# Reading the interface of a minibinder for GDP-mannose pyrophosphatase

The target, a bacterial GDP-mannose pyrophosphatase: MRELRRSEVFDAGFFRVERVSLEGRASPVTLLRMPDWVMAVAVNPAGRFVLVRQHRFGIAAETVEPAGGLVDAGEAPAAAALRELGEETGYAGATAEPLGFTHPNPVLQDNRCHFFLVREAVQVGAPHADAEEVVAPVVMGRAEVEAALAEGRIAHALAELALRRALAVL

The starting minibinder, 83 residues long: STEDLIKRIIKIAIKLASGEFNPKQPVPKDLIFETDDGLVIRGKFEDDDKDKGKSVIIDFKIKYKKDGKKIEKDIRIKVKKKN

Predicted structure:
């Protein structure tokens, strides 16, 4: 479909809402413009997963997820993954092994979520969470992670995908 | 084995101190690693004042059990920073 018109109708800071009129459609489509996301599945030298328990405002509940967040302007996704891991858990790894990406919601969004495996992650400090975030690191064995996935206790769709991709290469 | 894990943790600490894989990542101040069977490794990182911070000193305190006995080791390593 050929684009006829595009306008920004709302700027929420971390995302923008746009309306796009397309040739052959009676009504415009609503799109969200967002930064890319990352998720870092960290595994320590003993084979345990380093995850975060955090409050997700969209569902008003606590979740267990890999560390993750937005990619800053000018930042490589691998660097963002290591930064977010450090900020949310106090863990560091030497490298971030790519596990590919997905589109979180291609119906509305143009961004990617990049997944990384961080092997040999070790605790090097306390987490340095934003004052407005409730984030606590949690360390789980492989069997515990597999049970959580099987029982539907990993609530975030991208967190489930990240964990499943990491498990496939571990 | 416990000895293999100790070697791996020391190698990880050396890589973190040197900046070999990510020179933009700051050298940490501490490292902590523990297992369920009683291995505890603590590392402290400090710039070496004697060479104006071109090297990092890592002091490890390592505790574990071997043959029913508690073992405690202190290890000091000097690591040259990359660039």

The site consists mostly of target loops. On the binder's first helix, Leu5, Arg8 and Ile9 gather around target Pro45, Arg8 forms a salt bridge with target Glu120, and Ile12 rests against target Glu120 and Val122. On the binder's first strand, Leu31 meets target Val122, while Ile32 pairs its backbone with that of target Gln123.

All structures and outcomes here are computed, not measured, and real binding may differ. Each round edits the baseline, meaning the best binder so far, and is judged against it.

## The strand beside target Val122 and Gln123

If I change Leu31 to Tyr, does predicted binding go down? Yes, it drops sharply. Leucine sits against target Val122, a natural match of two aliphatic side chains. With tyrosine, the binder can no longer be placed reliably, perhaps because a large ring with a polar tip does not fit there.

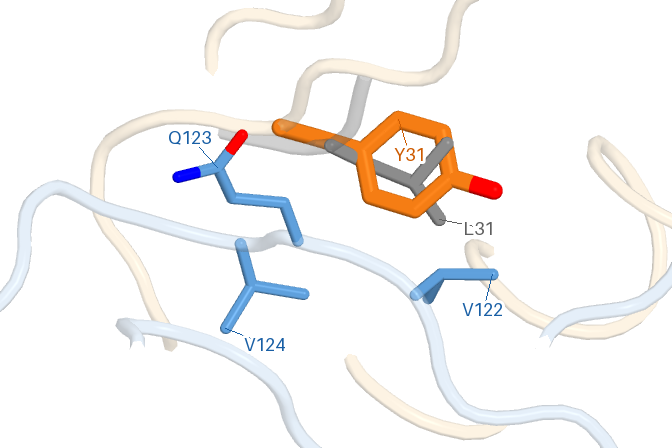
Binder Leu31 to Tyr beside target Val122, Gln123 and Val124, with the old side chain gray, the new one orange and target residues blue. Dashes in these pictures mark polar contacts in a single prediction; the text counts only contacts that most of the models share.

Do Asp30 to His and Ile32 to Phe improve predicted binding? Yes, and both enter the baseline. Position 30 still only grazes target Gln123 and Val124, and position 32 keeps its backbone hydrogen bond to Gln123. Binder Phe33 gains a contact with target Asn44, but the edited residues' own contacts do not explain the gain, and neither edit can be credited alone.

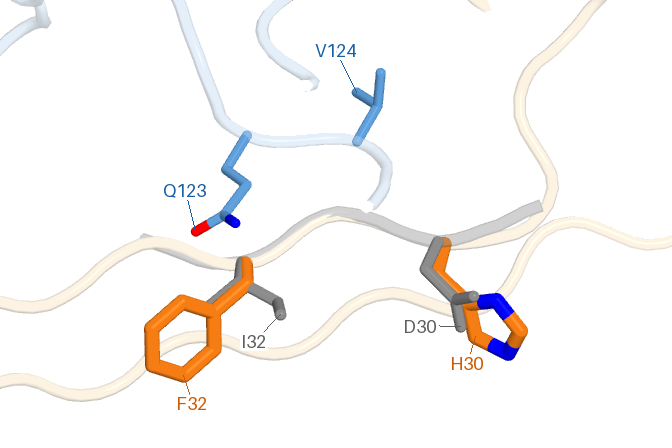
Binder Asp30 to His and Ile32 to Phe, near target Gln123 and Val124.

## The first helix and its neighboring strand

Weaker or stronger in the prediction: the binder with Leu5 to Glu and Phe32 to Gln? Much weaker. Leucine covers target Pro45, whereas glutamate finds no lasting partner. Gln32 keeps the backbone pairing and adds another hydrogen bond and packing with target Gln123, but binder Phe33 leaves target Asn44 and Ala46. Losing nonpolar cover on that loop may outweigh the new contacts, though either edit could be responsible.

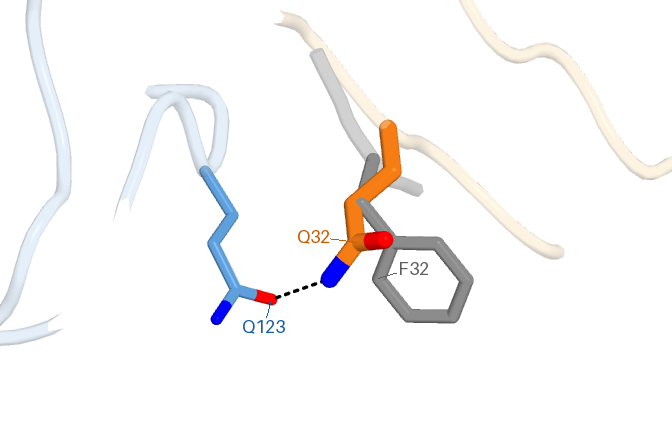
Binder Phe32 to Gln beside target Gln123.

If I introduce Arg8 to Tyr and Phe32 to His, does modelled binding fall? Yes, steeply. In the baseline, Arg8 bridges to target Glu120 and both touches Pro45 and bonds to its backbone, while Phe32 pairs with target Gln123. The variant has no dependable placement. Tyrosine cannot supply the salt bridge, a plausible cause that cannot be separated from the histidine edit.

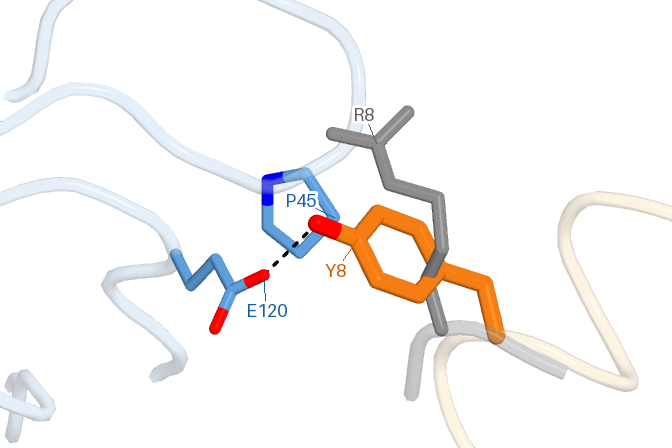
Binder Arg8 to Tyr with target Pro45 and Glu120.

Do Leu5 to Val and Ile12 to Phe improve computed binding? No, they make it far worse. The shorter valine hardly reaches target Pro45. Phenylalanine keeps the contact with target Val122 but trades Glu120 for Ala92 and Gly93. Too little reach at position 5, too much bulk at 12, or both could account for the loss.

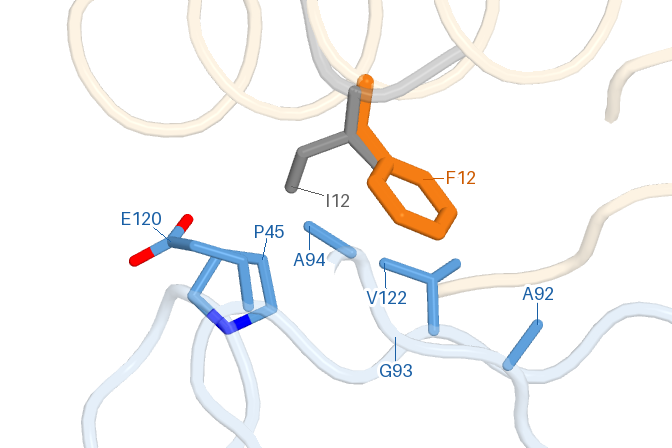
Binder Ile12 to Phe among target Pro45, Ala92, Gly93, Glu120 and Val122.

Is binding expected to be weaker or stronger with Ile12 to Thr and His30 to Tyr? Stronger, and both edits carry forward. Threonine stays against target Val122 but gives up isoleucine's packing on Glu120, while position 30 remains at the fringe. Binder Lys15, Leu16 and Asn22 now reach target Ala94, Ala92 and Leu82, respectively. A smaller residue at 12 may let the helix settle closer, although this round does not isolate it.

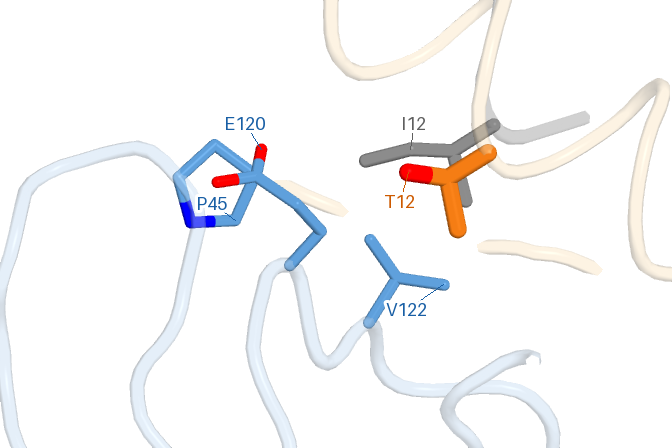
Binder Ile12 to Thr with target Pro45, Glu120 and Val122.

## Around target Ala92, Glu120 and Val122

So if I change Leu16 to Tyr, does predicted binding go down? Yes, by a wide margin. Leucine lies against target Ala92 and Gly93. Tyrosine keeps these, reaches Val122, and hydrogen bonds to the target backbone at Ala92, Gly93, Ala94 and Glu120. However, binder Lys15, Phe21 and Asn22 lose their contacts with target Ala94, Thr95 and Leu82. The larger ring seems to gain its contacts at its neighbors' expense.

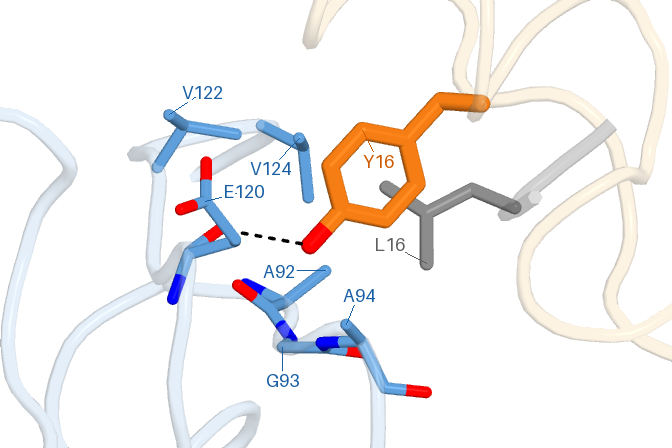
Binder Leu16 to Tyr among target Ala92, Gly93, Ala94, Glu120 and Val122.

Do Lys7 to Glu and Thr12 to Ile help modelled binding? No, they make it worse. Neither residue at position 7 holds a target contact. Isoleucine regains its packing on target Glu120, and binder Tyr30 bonds to the backbone of target Ala126, but the contacts with target Ala94, Ala92 and Leu82 that arrived with threonine disappear. This reversal supports a small residue at 12, though the charge change at 7 may also matter.

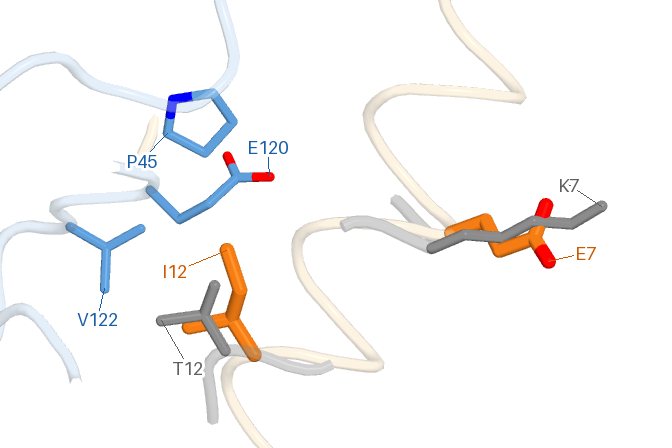
Binder Thr12 to Ile and Lys7 to Glu, with target Pro45, Glu120 and Val122.

Weaker or stronger, as computed: the binder with Ile9 to Phe and Leu31 to Val? Weaker. Position 9 shifts from target Pro45 to Val122, while Val31 keeps target Val122 and adds Val124. Binder Thr12 also gains a hydrogen bond to the backbone of target Glu120. Leaving Pro45 may cost more than these additions return, but the two edits cannot be disentangled.

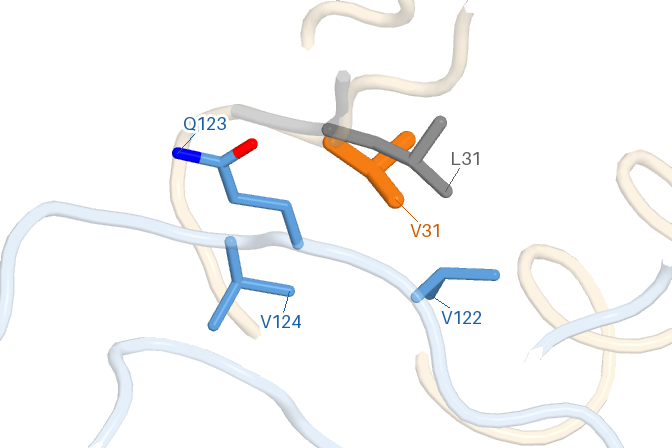
Binder Leu31 to Val beside target Val122, Gln123 and Val124.

If I introduce Leu16 to Gln and Tyr30 to Ser, is binding expected to drop? Yes, greatly. Glutamine replaces leucine's packing on target Ala92 and Gly93 with a hydrogen bond to the Ala92 backbone. Serine bonds to the backbone of target Val124, which tyrosine only brushes. Binder Lys15 and Asn22 lose target Ala94 and Leu82. Polar groups must shed water to make such bonds, which may make them a poor exchange for nonpolar packing.

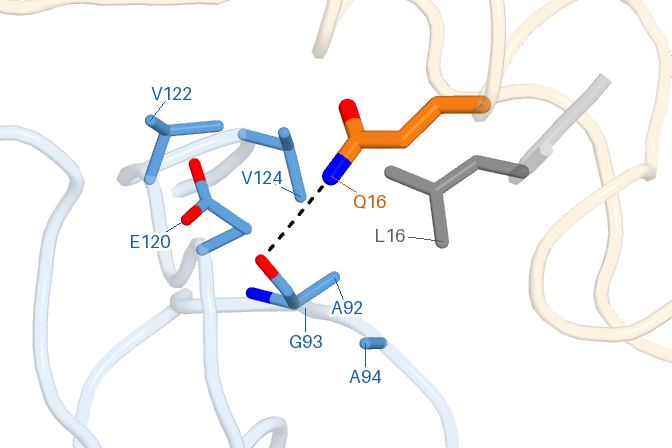
Binder Leu16 to Gln near target Ala92, Gly93 and Ala94.

Do Asn22 to Asp and Leu31 to His improve predicted binding? No, it becomes far worse. Asn22 rests on target Leu82 and Leu31 on target Val122, and after the edits no trustworthy arrangement emerges. Both raise polarity beside a hydrophobic partner. The result echoes tyrosine at 31, although aspartate may share the blame.

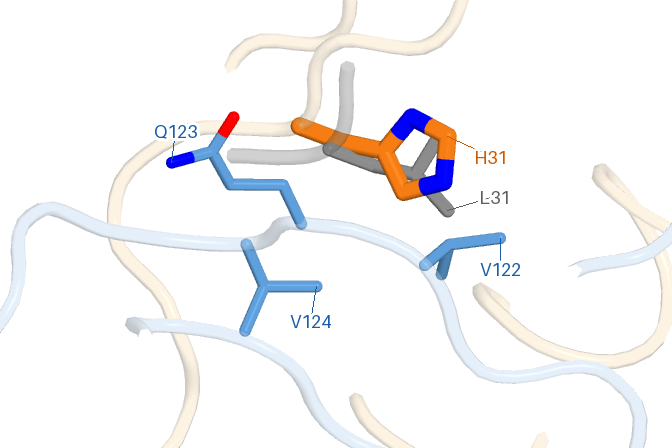
Binder Leu31 to His beside target Val122, Gln123 and Val124.

Is modelled binding weaker or stronger with Arg8 to Gly? Much weaker. Arginine's salt bridge to target Glu120 vanishes, along with its packing and hydrogen bond at target Pro45, and glycine only skims Glu120. This single edit shows that Arg8 matters, probably through those contacts and perhaps also because glycine destabilizes helices.

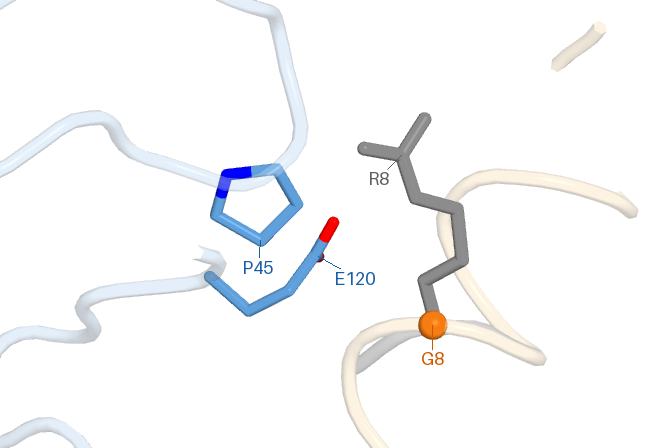
Binder Arg8 to Gly with target Pro45 and Glu120.

If I change Leu16 to Ala and Phe32 to Leu, does computed binding decline? Yes, it does. Alanine scarcely reaches the target surface at Ala92 that leucine covers, and position 32 loses its backbone hydrogen bond to target Gln123. Either loss could explain the result, which comes despite new contacts from binder Ile9, Thr12 and Asn22.

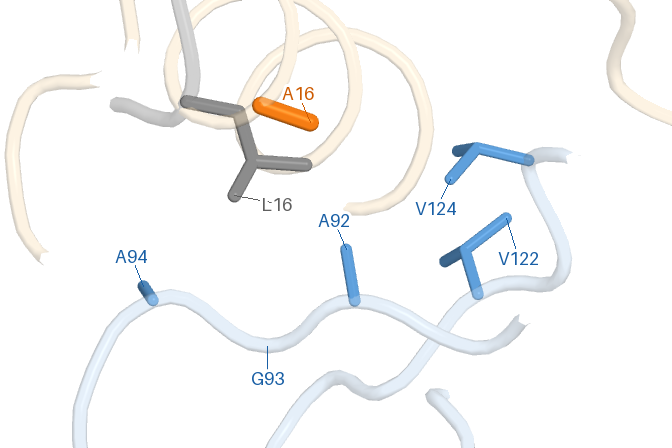
Binder Leu16 to Ala near target Ala92, Gly93 and Val124.

## Target Pro45 and the rim of the site

Does Ile9 to Val improve predicted binding? Yes, and valine joins the baseline. It keeps target Pro45 and adds Val122. Binder Thr12 gains a hydrogen bond to the backbone of target Glu120, and binder Phe33 reaches target Ala46, while Arg8 loses its hydrogen bond to Pro45 but keeps its salt bridge. Trimming one carbon apparently allows a closer fit without sacrificing hydrophobic character.

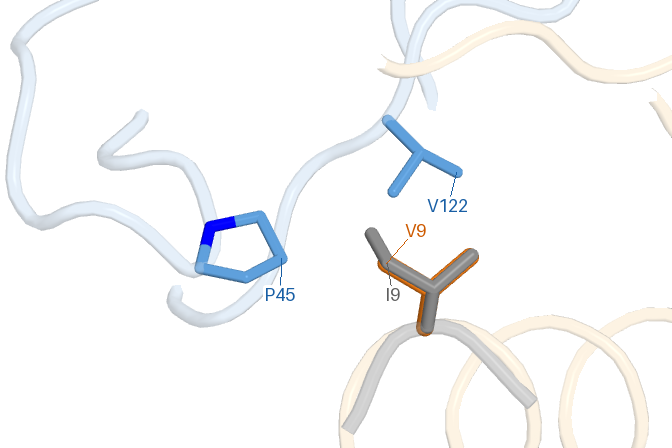
Binder Ile9 to Val with target Pro45 and Val122.

Weaker or stronger in the prediction: the binder with Phe21 to Val and Gln25 to Val? Weaker. Phenylalanine spans target Ala94 and Thr95, whereas Val21 reaches only Ala94. Val25 packs against target Leu82 and Arg83, where glutamine makes only glancing contact with the target, and binder Asn22 moves from Leu82 to target Ala79. The lost ring or the rearranged loop contacts could be the cause.

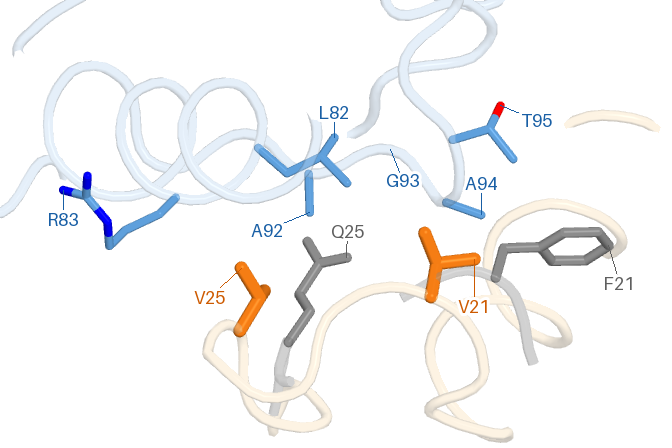
Binder Phe21 to Val and Gln25 to Val, with target Leu82, Arg83, Ala94 and Thr95.

So if I change Lys24 to Arg, does modelled binding go down? No, it holds about steady, and the baseline keeps lysine. Lysine has no stable target partner, while arginine forms salt bridges with target Asp72 and Glu75. It also approaches the positively charged target Arg83, and that repulsion may cancel the benefit.

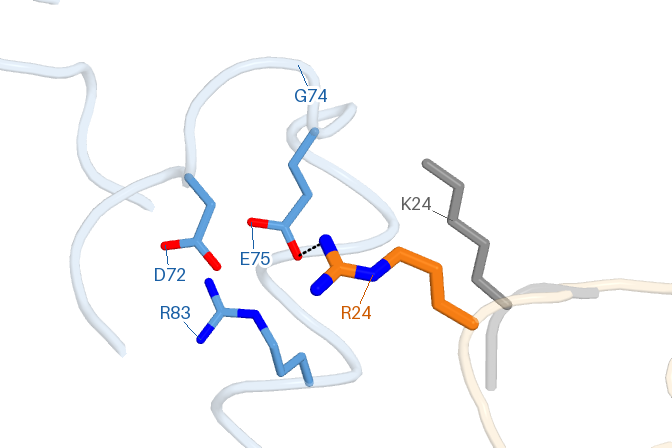
Binder Lys24 to Arg near target Asp72, Glu75 and Arg83.

Are Leu5 to Trp and Arg8 to Tyr expected to improve binding? No, they make it much worse. Both original residues lean on target Pro45, and Arg8 pairs with target Glu120. With two aromatic replacements, the binder's position becomes uncertain. Crowding and the missing charge are plausible reasons, but there are no reliable new contacts to inspect.

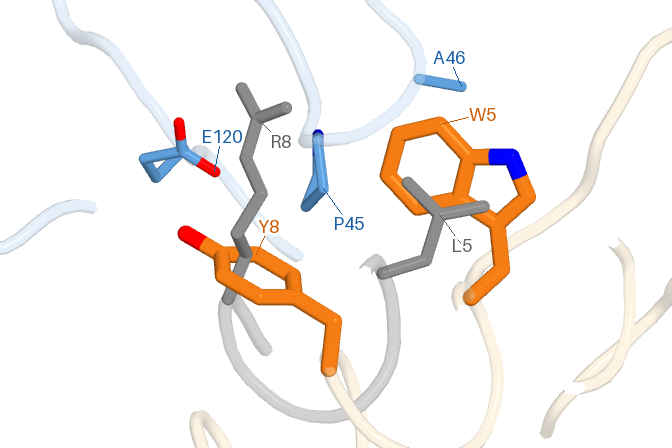
Binder Arg8 to Tyr and Leu5 to Trp, with target Pro45, Ala46 and Glu120.

Weaker or stronger, as computed: the binder with Tyr30 to Ile? Neither to any clear degree, so tyrosine stays. Isoleucine settles against target Val124, which tyrosine merely grazes. The added contact brings no evident advantage, suggesting some tolerance at this edge of the site.

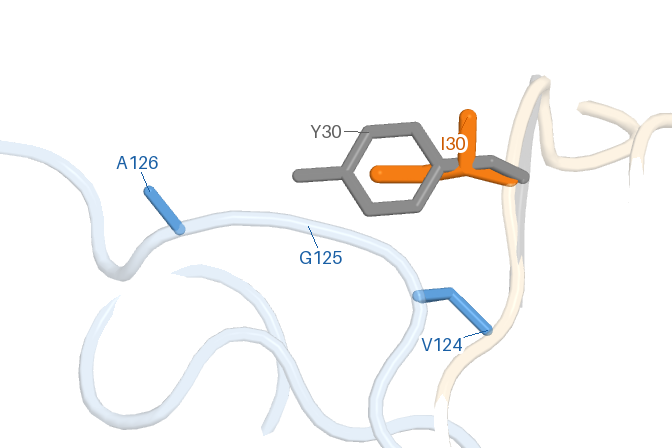
Binder Tyr30 to Ile beside target Val124, Gly125 and Ala126.

## The whole interface

The best design overall: STEDLIKRVIKTAIKLASGEFNPKQPVPKYLFFETDDGLVIRGKFEDDDKDKGKSVIIDFKIKYKKDGKKIEKDIRIKVKKKN

It carries Ile9 to Val, Ile12 to Thr, Asp30 to Tyr and Ile32 to Phe. Its predicted binding is far better than that of the starting binder, and its interface is modelled with confidence.

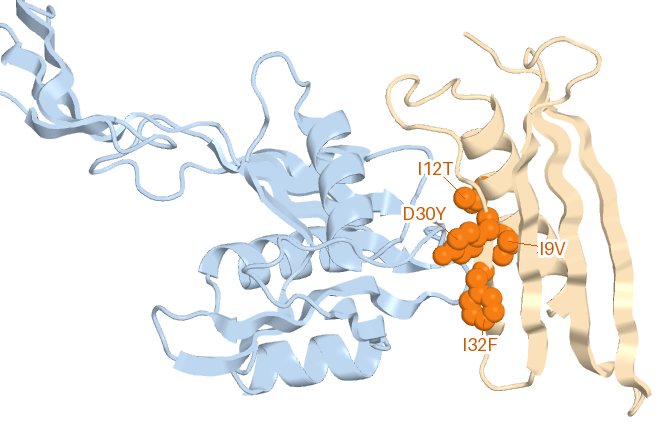
The final complex, with the target pale blue, the binder pale orange and side chains that differ from the start as orange spheres.

Along the binder's helix, the predictions favor leucine at 5 and compact valine at 9 against target Pro45, with arginine at 8 to pair with target Glu120. They favor small threonine at 12, which bonds to the Glu120 backbone, and leucine at 16 over target Ala92 and Gly93. Beyond these, the preferred arrangement keeps binder Lys15 and aromatic Phe21 on target Ala94, and binder Asn22 on target Leu82.

On the strand, they favor leucine at 31 against target Val122, phenylalanine at 32 with its backbone paired to target Gln123, and Phe33 across the target's Pro45 loop. Binder positions 24 and 30 allow some variation.

The predictions disfavor removing Arg8, placing polar rings at 31, and replacing Leu16 with something larger. Designs with a smaller or more polar residue at 16, or with Leu5 replaced, also fare worse, though always alongside a second edit. Overall, they favor well-sized, mostly nonpolar side chains over extra hydrogen bonds gained at the cost of neighboring contacts.